# Mutations in a nanobody designed against an Acinetobacter sigma factor

The target is a sigma-70 family RNA polymerase sigma factor from the Acinetobacter calcoaceticus/baumannii complex.

Target sequence: MARPLRKVNREGVQYTRRSVIEDEIKELEKASNEEIIARASIWPYTIDEFVSSETLLYFFRNTDNSWLREELLIILLERIHRLLPKPNSSDGQTSSLVNMEIRDKVRDDFIDLLLADQISYEERLDYFEVNFNGALASDKLDARKKIQNRDNLTQGLYDEDEEILPEVEISIESYDPFDPNEALLHKPVSKGLFHNIILR

Starting nanobody, numbered sequentially along the chain: QVQLVESGGGLVQAGDSLRLSCAASGRGFSLYEMGWFRQAPGKERERVASITANGGSTDYADSVKGRFTISRDNAKRTLYLQMNTLKPEDTAVYYCAAARILLPVYWGQGTQVTVSS

Predicted structure:
């Protein structure tokens, strides 16, 4: 049996995974770690034997095997990159600094959740196991809103919309999973990882 | 998991240039922040230069600024260090490193650089 989720909704009902996700977990719990990674590497979702990102996250959170966890991290980050706004602007001729900032923010927030979960059960990741693409889309909209509010405050402009209007971001459908130019893009953090490495 | 192999070290004279390469194998090279470190005999290993995963930002130790240039080619899975105006103080074993939050730091075996006066 897959480890149950802990988060509850506003009515006190415990979050549950979709049945197709629970079935994938049962199937892959019988598989070797190498088989899990071979299946995890399949892209896009239209190919037989594709494994949902919810299932990959389950194995990342619950495996004791460091090799599997490390490989799943890389695969999950590659999937997130494919689902985020393209780094090029409107006509594809210029870089979009807004899209690059959204990509960095969403990815960094997901990594922060994974770090928190390693210390103590992080209930916010439970929704990612219920609806990974929906959680990611929500985080994308939140990041876009924060960037817009920052820009409006610096200009002294008022936000006329009191609520976030969901610009239905169909950009997930616009990603070409076979496009070799979908390499991950990441803006540097202020200090980088090597500033924190203790060499002795 | 990523495996790193350095090359391009050697014996040179002060004022010469040298280019180090670090070839990576394994999954996910473009997701790693990369760096060059060096260790001279009897000293602690020190950071020389680092570069973000997408190559958009670099950082250098003060002792090498303006002389050394780090770069990467994600399509070739290779990290570089161009070392110009070499000094005897640059003599060390140079190590390639790959780092990512939630992963251990991966190290190469190192390549010797010796600068004679």
């Amino acid at each position: 049996m897959a480890r149950p989720l802990r988060k509850v909704n506003r009515e006190g009902v415990q979050y549950t995974r979709r049945s197709v996700i629970e079935d994938e977990i049962k199937e892959l719990e019988k598989a070797s770690n190498e088989e899990i990674i071979a299946r995890a590497s399949i892209w896009p979702y239209t190919i037989d034997e594709f494994v949902s990102s919810e299932t990959l996250l389950y194995f990342f959170r619950n495996t004791d095997n460091s090799w599997l966890r490390e490989e799943l991290l890389i695969i999950l980050l590659e999937r997130i990159h494919r689902l985020l706004p393209k780094p090029n602007s409107s006509d594809g001729q210029t870089s979009s600094l807004v899209n690059m900032e959204i990509r960095d923010k969403v990815r960094d927030d997901f990594i922060d959740l994974l770090l928190a979960d390693q210390i103590s059960y992080e209930e916010r990741l439970d929704y990612f196991e219920v609806n990974f693409n929906g959680a990611l889309a929500s985080d994308k909209l939140d990041a876009r809103k924060k960037i817009q509010n920052r820009d409006n405050l610096t200009q002294g402009l008022y936000d006329e919309d009191e609520e976030i209007l969901p610009e239905v971001e169909i950009s997930i459908e616009s990603y070409d999973p076979f496009d070799p130019n979908e390499a991950l893009l990441h803006k540097p953090v202020s200090k980088g990882l090597f500033h924190n490495i203790i060499l002795r | 998991q990523v495996q790193l192999v350095e090359s391009g070290g050697g014996l040179v004279q002060a004022g010469d240039s040298l280019r180090l390469s670090c070839a990576a194998s394994g999954r996910g090279f473009s997701l790693y922040e990369m760096g060059w470190f060096r260790q001279a005999p009897g000293k602690e290993r020190e950071r020389v230069a680092s570069i973000t995963a997408n190559g958009g930002s670099t950082d250098y130790a003060d002792s090498v600024k303006g002389r050394f240039t780090i770069s990467r080619d994600n399509a070739k899975r290779t990290l570089y260090l161009q070392m110009n105006t070499l000094k005897p103080e640059d003599t060390a074993v140079y190590y390639c490193a790959a780092a990512r939050i939630l992963l251990p730091v991966y190290w190469g075996q190192g390549t010797q650089v010796t600068v004679s006066s």

All structures and binding effects described here are computed predictions, not experimental measurements.

## 1. Position 33

Mutating E to Q at position 33, in CDR1, gives a candidate inferior by the score to the starting design. Binder E33 rests against target G192, L193 and F194 and hydrogen-bonds to the L193 backbone. The candidate cannot be placed reliably, suggesting that a neutral amide replaces the carboxylate poorly here.

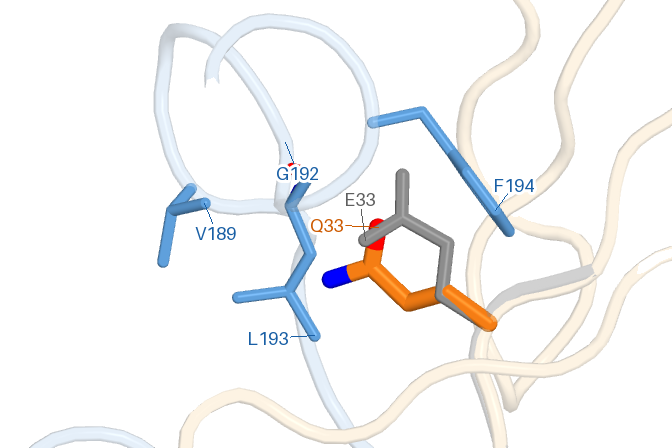
E (gray) to Q (orange) at position 33, overlaid on the earlier pose, with target G192, L193 and F194 in blue. Each close-up shows one of several predicted models, with close polar atoms joined by dashes; some don't hold up in repeat predictions, and the text doesn't count them.

## 2. Position 102

With L to G at position 102, in CDR3, the candidate comes out behind in the prediction. The leucine contacts hydrophobic target residues L73, L114 and L115. Glycine removes that side chain and adds flexibility, either of which may explain why no dependable pose emerges.

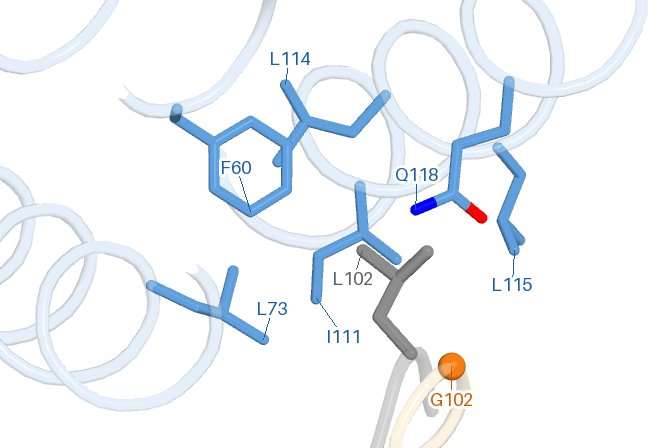
L to G at position 102, overlaid on the earlier pose beside target L73, L114 and L115.

## 3. Position 103

The neighboring mutation, L to V at position 103, is inferior by the score. Binder L103 lies against E70, L73 and I74 on a target helix. The shorter, beta-branched valine may not reach this surface, although the candidate's placement is too uncertain to tell.

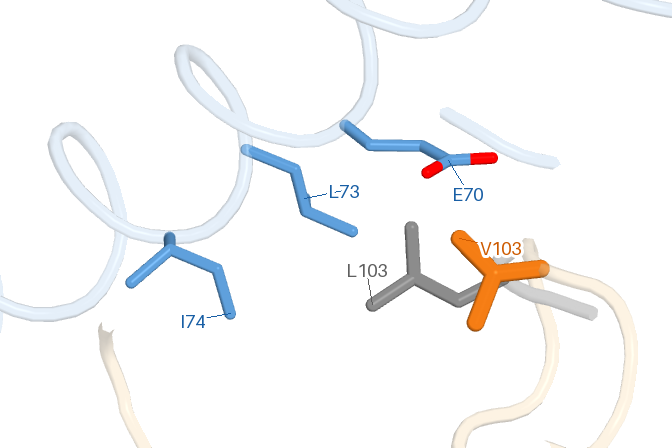
L to V at position 103, superimposed on the earlier pose with target E70, L73 and I74.

## 4. Position 32

Changing Y to F at position 32, in CDR1, comes out ahead in the prediction, and this candidate becomes the working design. Both rings only graze target I74. Elsewhere, binder G28 gains a backbone hydrogen bond to target E78 and binder L31 gains contact with target L77 and H81, while binder Y106 loses its hydrogen bond to target E70. Removing the hydroxyl may help indirectly by letting CDR1 settle differently.

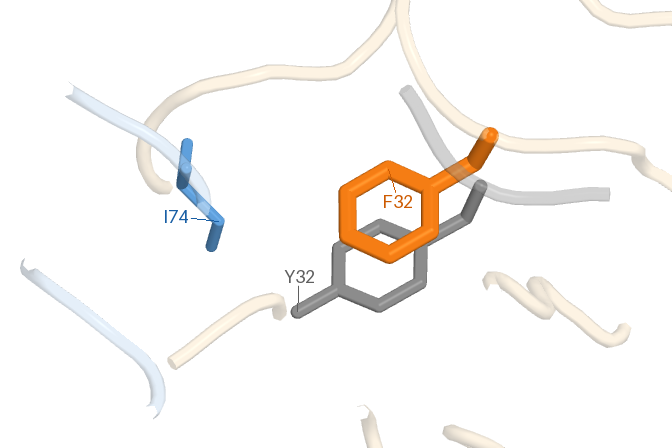
Y to F at position 32, beside target I74.

## 5. Position 57

The candidate with S to R at position 57, in CDR2, is about level with the working design by the score. Neither side chain keeps a consistent contact with the target, which fits the lack of effect. Serine stays.

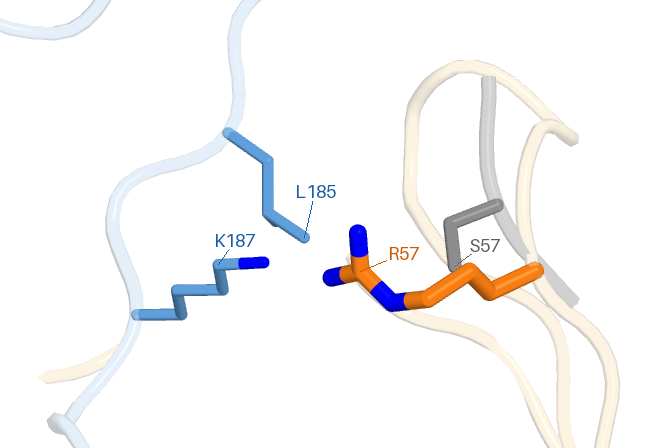
S to R at position 57, with target L185 and K187.

## 6. Position 31

In CDR1, L to V at position 31 is far superior by the score and is carried forward. Leucine contacts target I74, L77, E78 and H81, and valine keeps all but I74. Binder N54 now meets target M100 and hydrogen-bonds to D104, while binder R100 rests against target L77. The smaller side chain may let the other loops seat more closely.

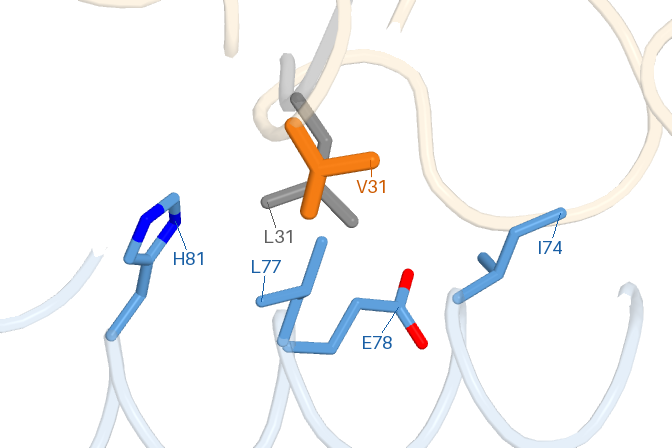
L to V at position 31, with target I74, L77, E78 and H81.

## 7. Position 30

Mutating S to L at position 30 puts the candidate far behind in the prediction, so serine is kept. Either CDR1 residue only brushes target H81, and the contacts do not explain the drop.

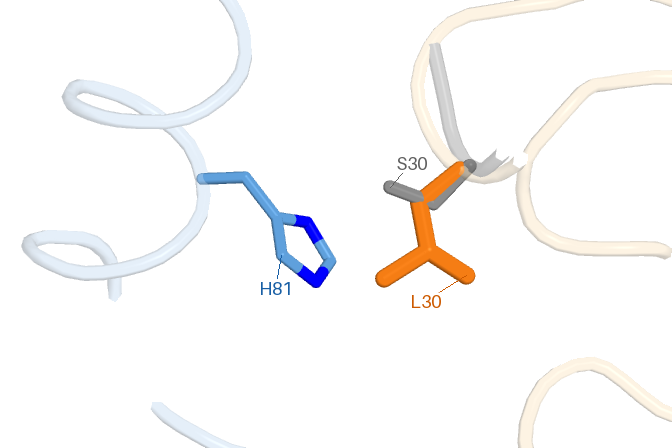
S to L at position 30, near target H81.

## 8. Positions 54 and 101

Together, N to T at position 54 and I to Q at position 101 are superior by the score, and both enter the working design. In CDR2, threonine loses the hydrogen bond to target D104 and only skims M100. In CDR3, glutamine keeps isoleucine's contacts with target I111 and L193 but not L115 or V189. These losses do not account for the gain, and this candidate alone cannot assign it to either mutation.

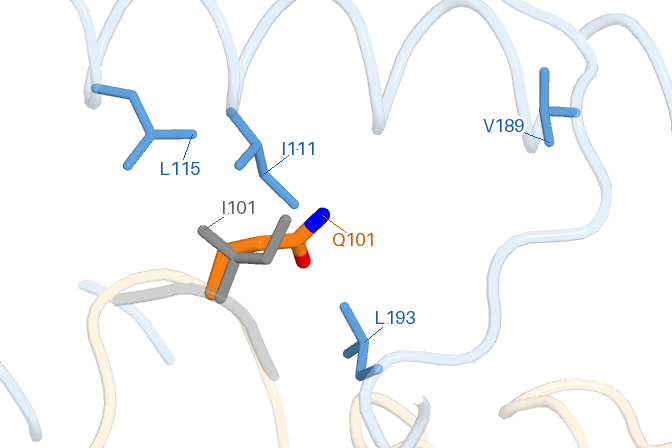
I to Q at position 101, with target I111, L115, V189 and L193.

## 9. Positions 31 and 104

A candidate combining V to Y at position 31 with P to H at position 104 comes out far behind in the prediction. In the working design, V31 fits against target L77, E78 and H81, and P104 against target E70. The candidate has no trustworthy pose. Tyrosine may crowd the helix and losing proline may loosen CDR3, but the effects cannot be separated.

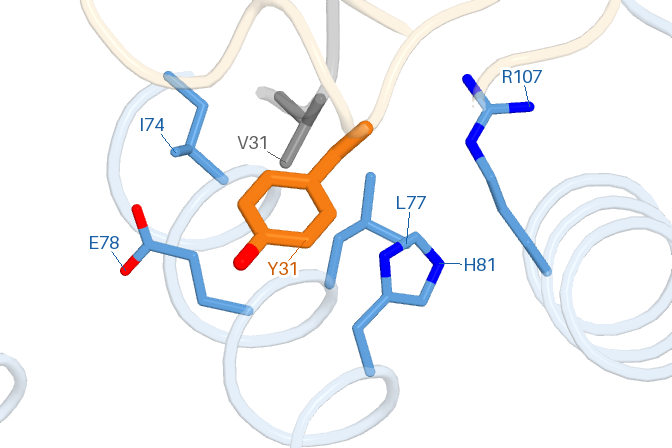
V to Y at position 31, with target L77, E78 and H81.

## 10. Position 101

The reversion of Q to I at position 101 is far inferior by the score, so glutamine stays. Isoleucine keeps contact with target I111 but trades L193 for L115. This single change shows that the prediction favors glutamine when the binder carries T54. The contacts leave unclear why a polar residue suits such hydrophobic neighbors.

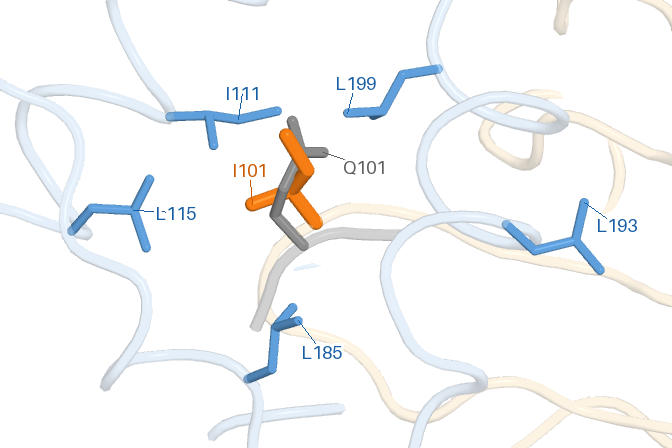
Q to I at position 101, with target I111, L115 and L193.

## 11. Positions 54 and 57

Pairing T to N at position 54 with S to R at position 57 comes out ahead in the prediction, and both mutations are retained. Binder N54 recovers its hydrogen bond to target D104, binder R57 lightly touches target K191 and G192, and binder R100 gains contact with target R107. The restored bond is a plausible cause, since R57 made little difference in candidate 5, but neither mutation is isolated in this background.

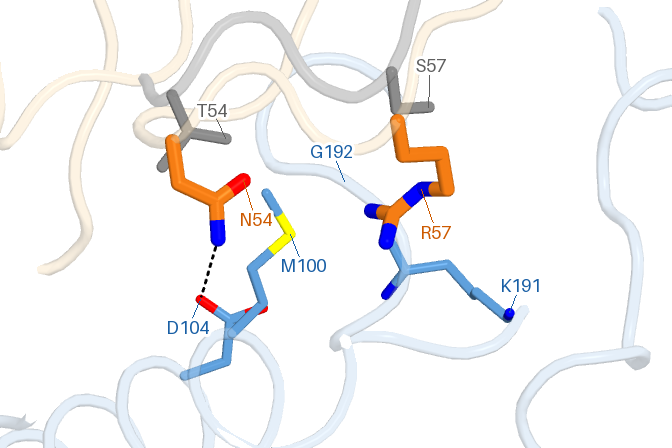
T to N at position 54 and S to R at position 57, with target M100, D104, K191 and G192.

## 12. Position 28

By the score, G to E at position 28, in CDR1, is far inferior to the working design. The glycine backbone hydrogen-bonds to target E78, whereas glutamate makes no lasting target contact. The loop may need glycine's conformational freedom, or the added negative charge may be repelled by this acidic helix.

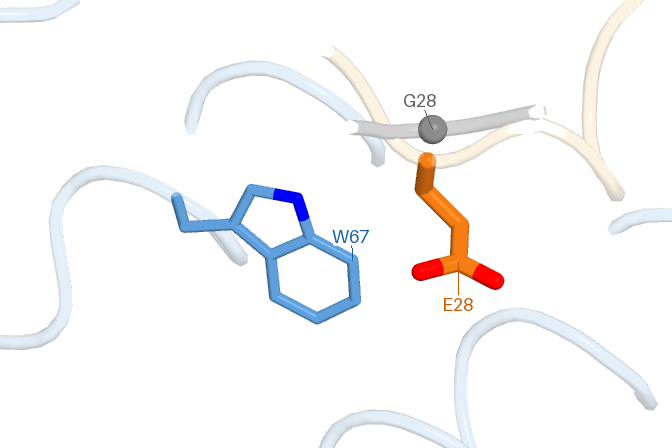
G to E at position 28, with the earlier binder overlaid on the new pose and target W67 drawn.

## 13. Position 54

Changing N to L at position 54 leaves the candidate far behind in the prediction. The leucine side chain cannot hydrogen-bond to target D104 and instead lies against target R103. The pose shifts, and binder R100 loses its packing against target R107. This suggests that the asparagine helps hold the binder in place.

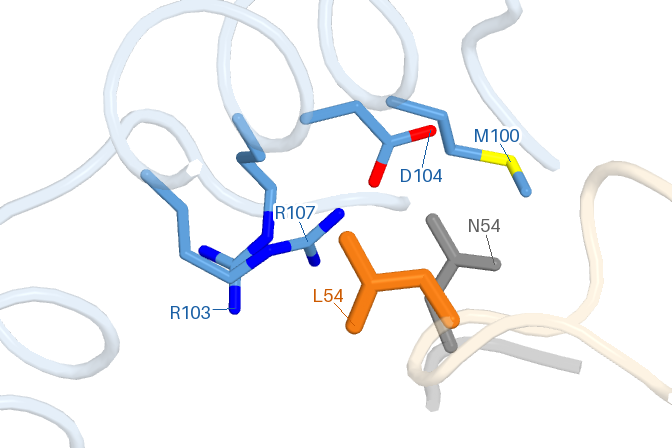
N to L at position 54, with target R103, D104 and R107.

## 14. Position 103

The candidate carrying L to F at position 103 is far inferior by the score. Phenylalanine meets the same target residues, E70, L73 and I74, while binder E33 loses contact with target G192. Because the smaller valine also fares worse, this site appears to favor leucine's particular size and shape.

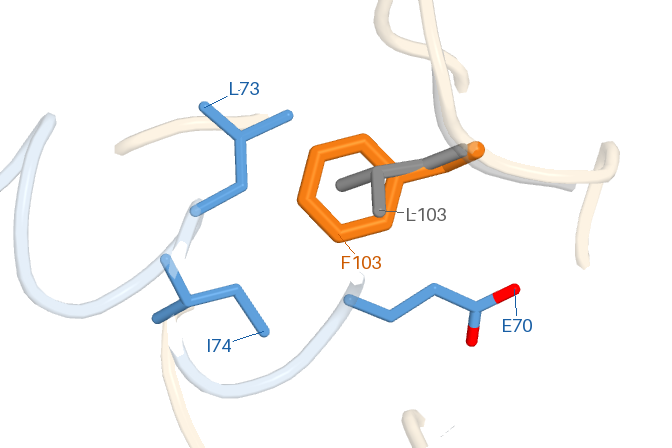
L to F at position 103, with target E70, L73 and I74.

## 15. Positions 30 and 33

With S to Y at position 30 and E to R at position 33, the candidate comes out far behind in the prediction, and neither mutation is kept. Binder S30 just reaches target H81, while binder E33 engages the target from G192 to F194. The candidate cannot be positioned with confidence. Added bulk or reversed charge could be responsible, and earlier single mutations at both positions were also unfavorable.

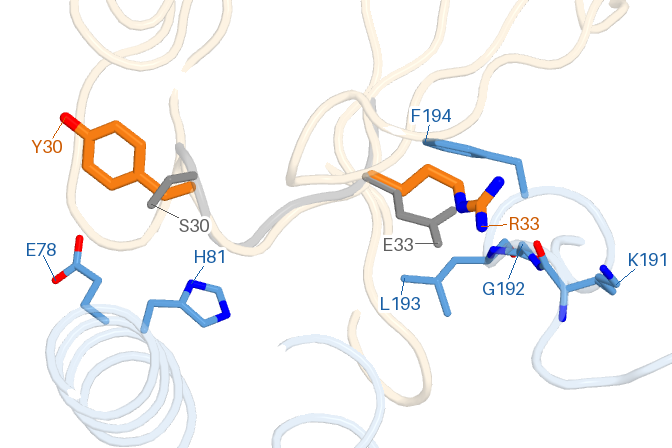
S to Y at position 30 and E to R at position 33, overlaid on the earlier pose with target H81, G192, L193 and F194.

## Final design and predicted preferences

Candidate 11 is the best overall, far superior to the start by the score and with a confidently predicted interface. It carries L to V at position 31, Y to F at position 32, S to R at position 57 and I to Q at position 101.

Final sequence: QVQLVESGGGLVQAGDSLRLSCAASGRGFSVFEMGWFRQAPGKERERVASITANGGRTDYADSVKGRFTISRDNAKRTLYLQMNTLKPEDTAVYYCAAARQLLPVYWGQGTQVTVSS

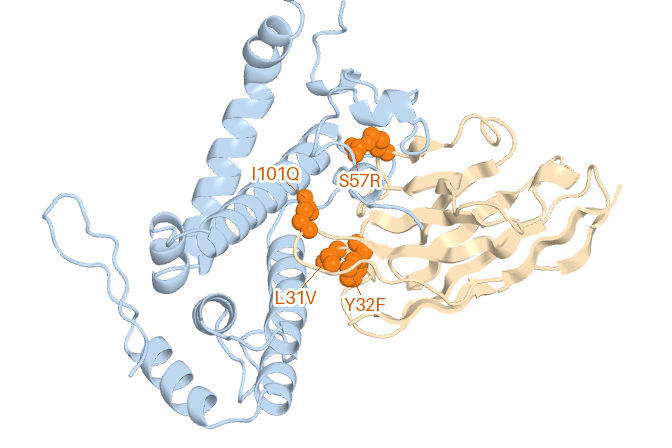
The final complex, with the target pale blue, the binder pale orange and side chains that differ from the start as orange spheres.

The predictions favor a hydrophobic CDR3 tip, with leucines at binder positions 102 and 103 covering target L73, I74, L114 and L115, and glutamine over isoleucine at 101. In CDR1, they favor glycine at 28 for its backbone bond to target E78, a small serine at 30, a compact valine at 31 and phenylalanine at 32.

The preferred polar contacts are binder E33 with the target L193 backbone and binder N54 with target D104. Binder R27 also forms a salt bridge with target E71, and binder F37, S50, A97 and A99 surround target F194, although no mutation tests these. Position 57 appears tolerant.

The predictions disfavor neutralizing binder E33, adding bulk at 30 or 31, placing glutamate at 28 or leucine at 54, removing the side chain at 102, and making 103 either smaller or larger.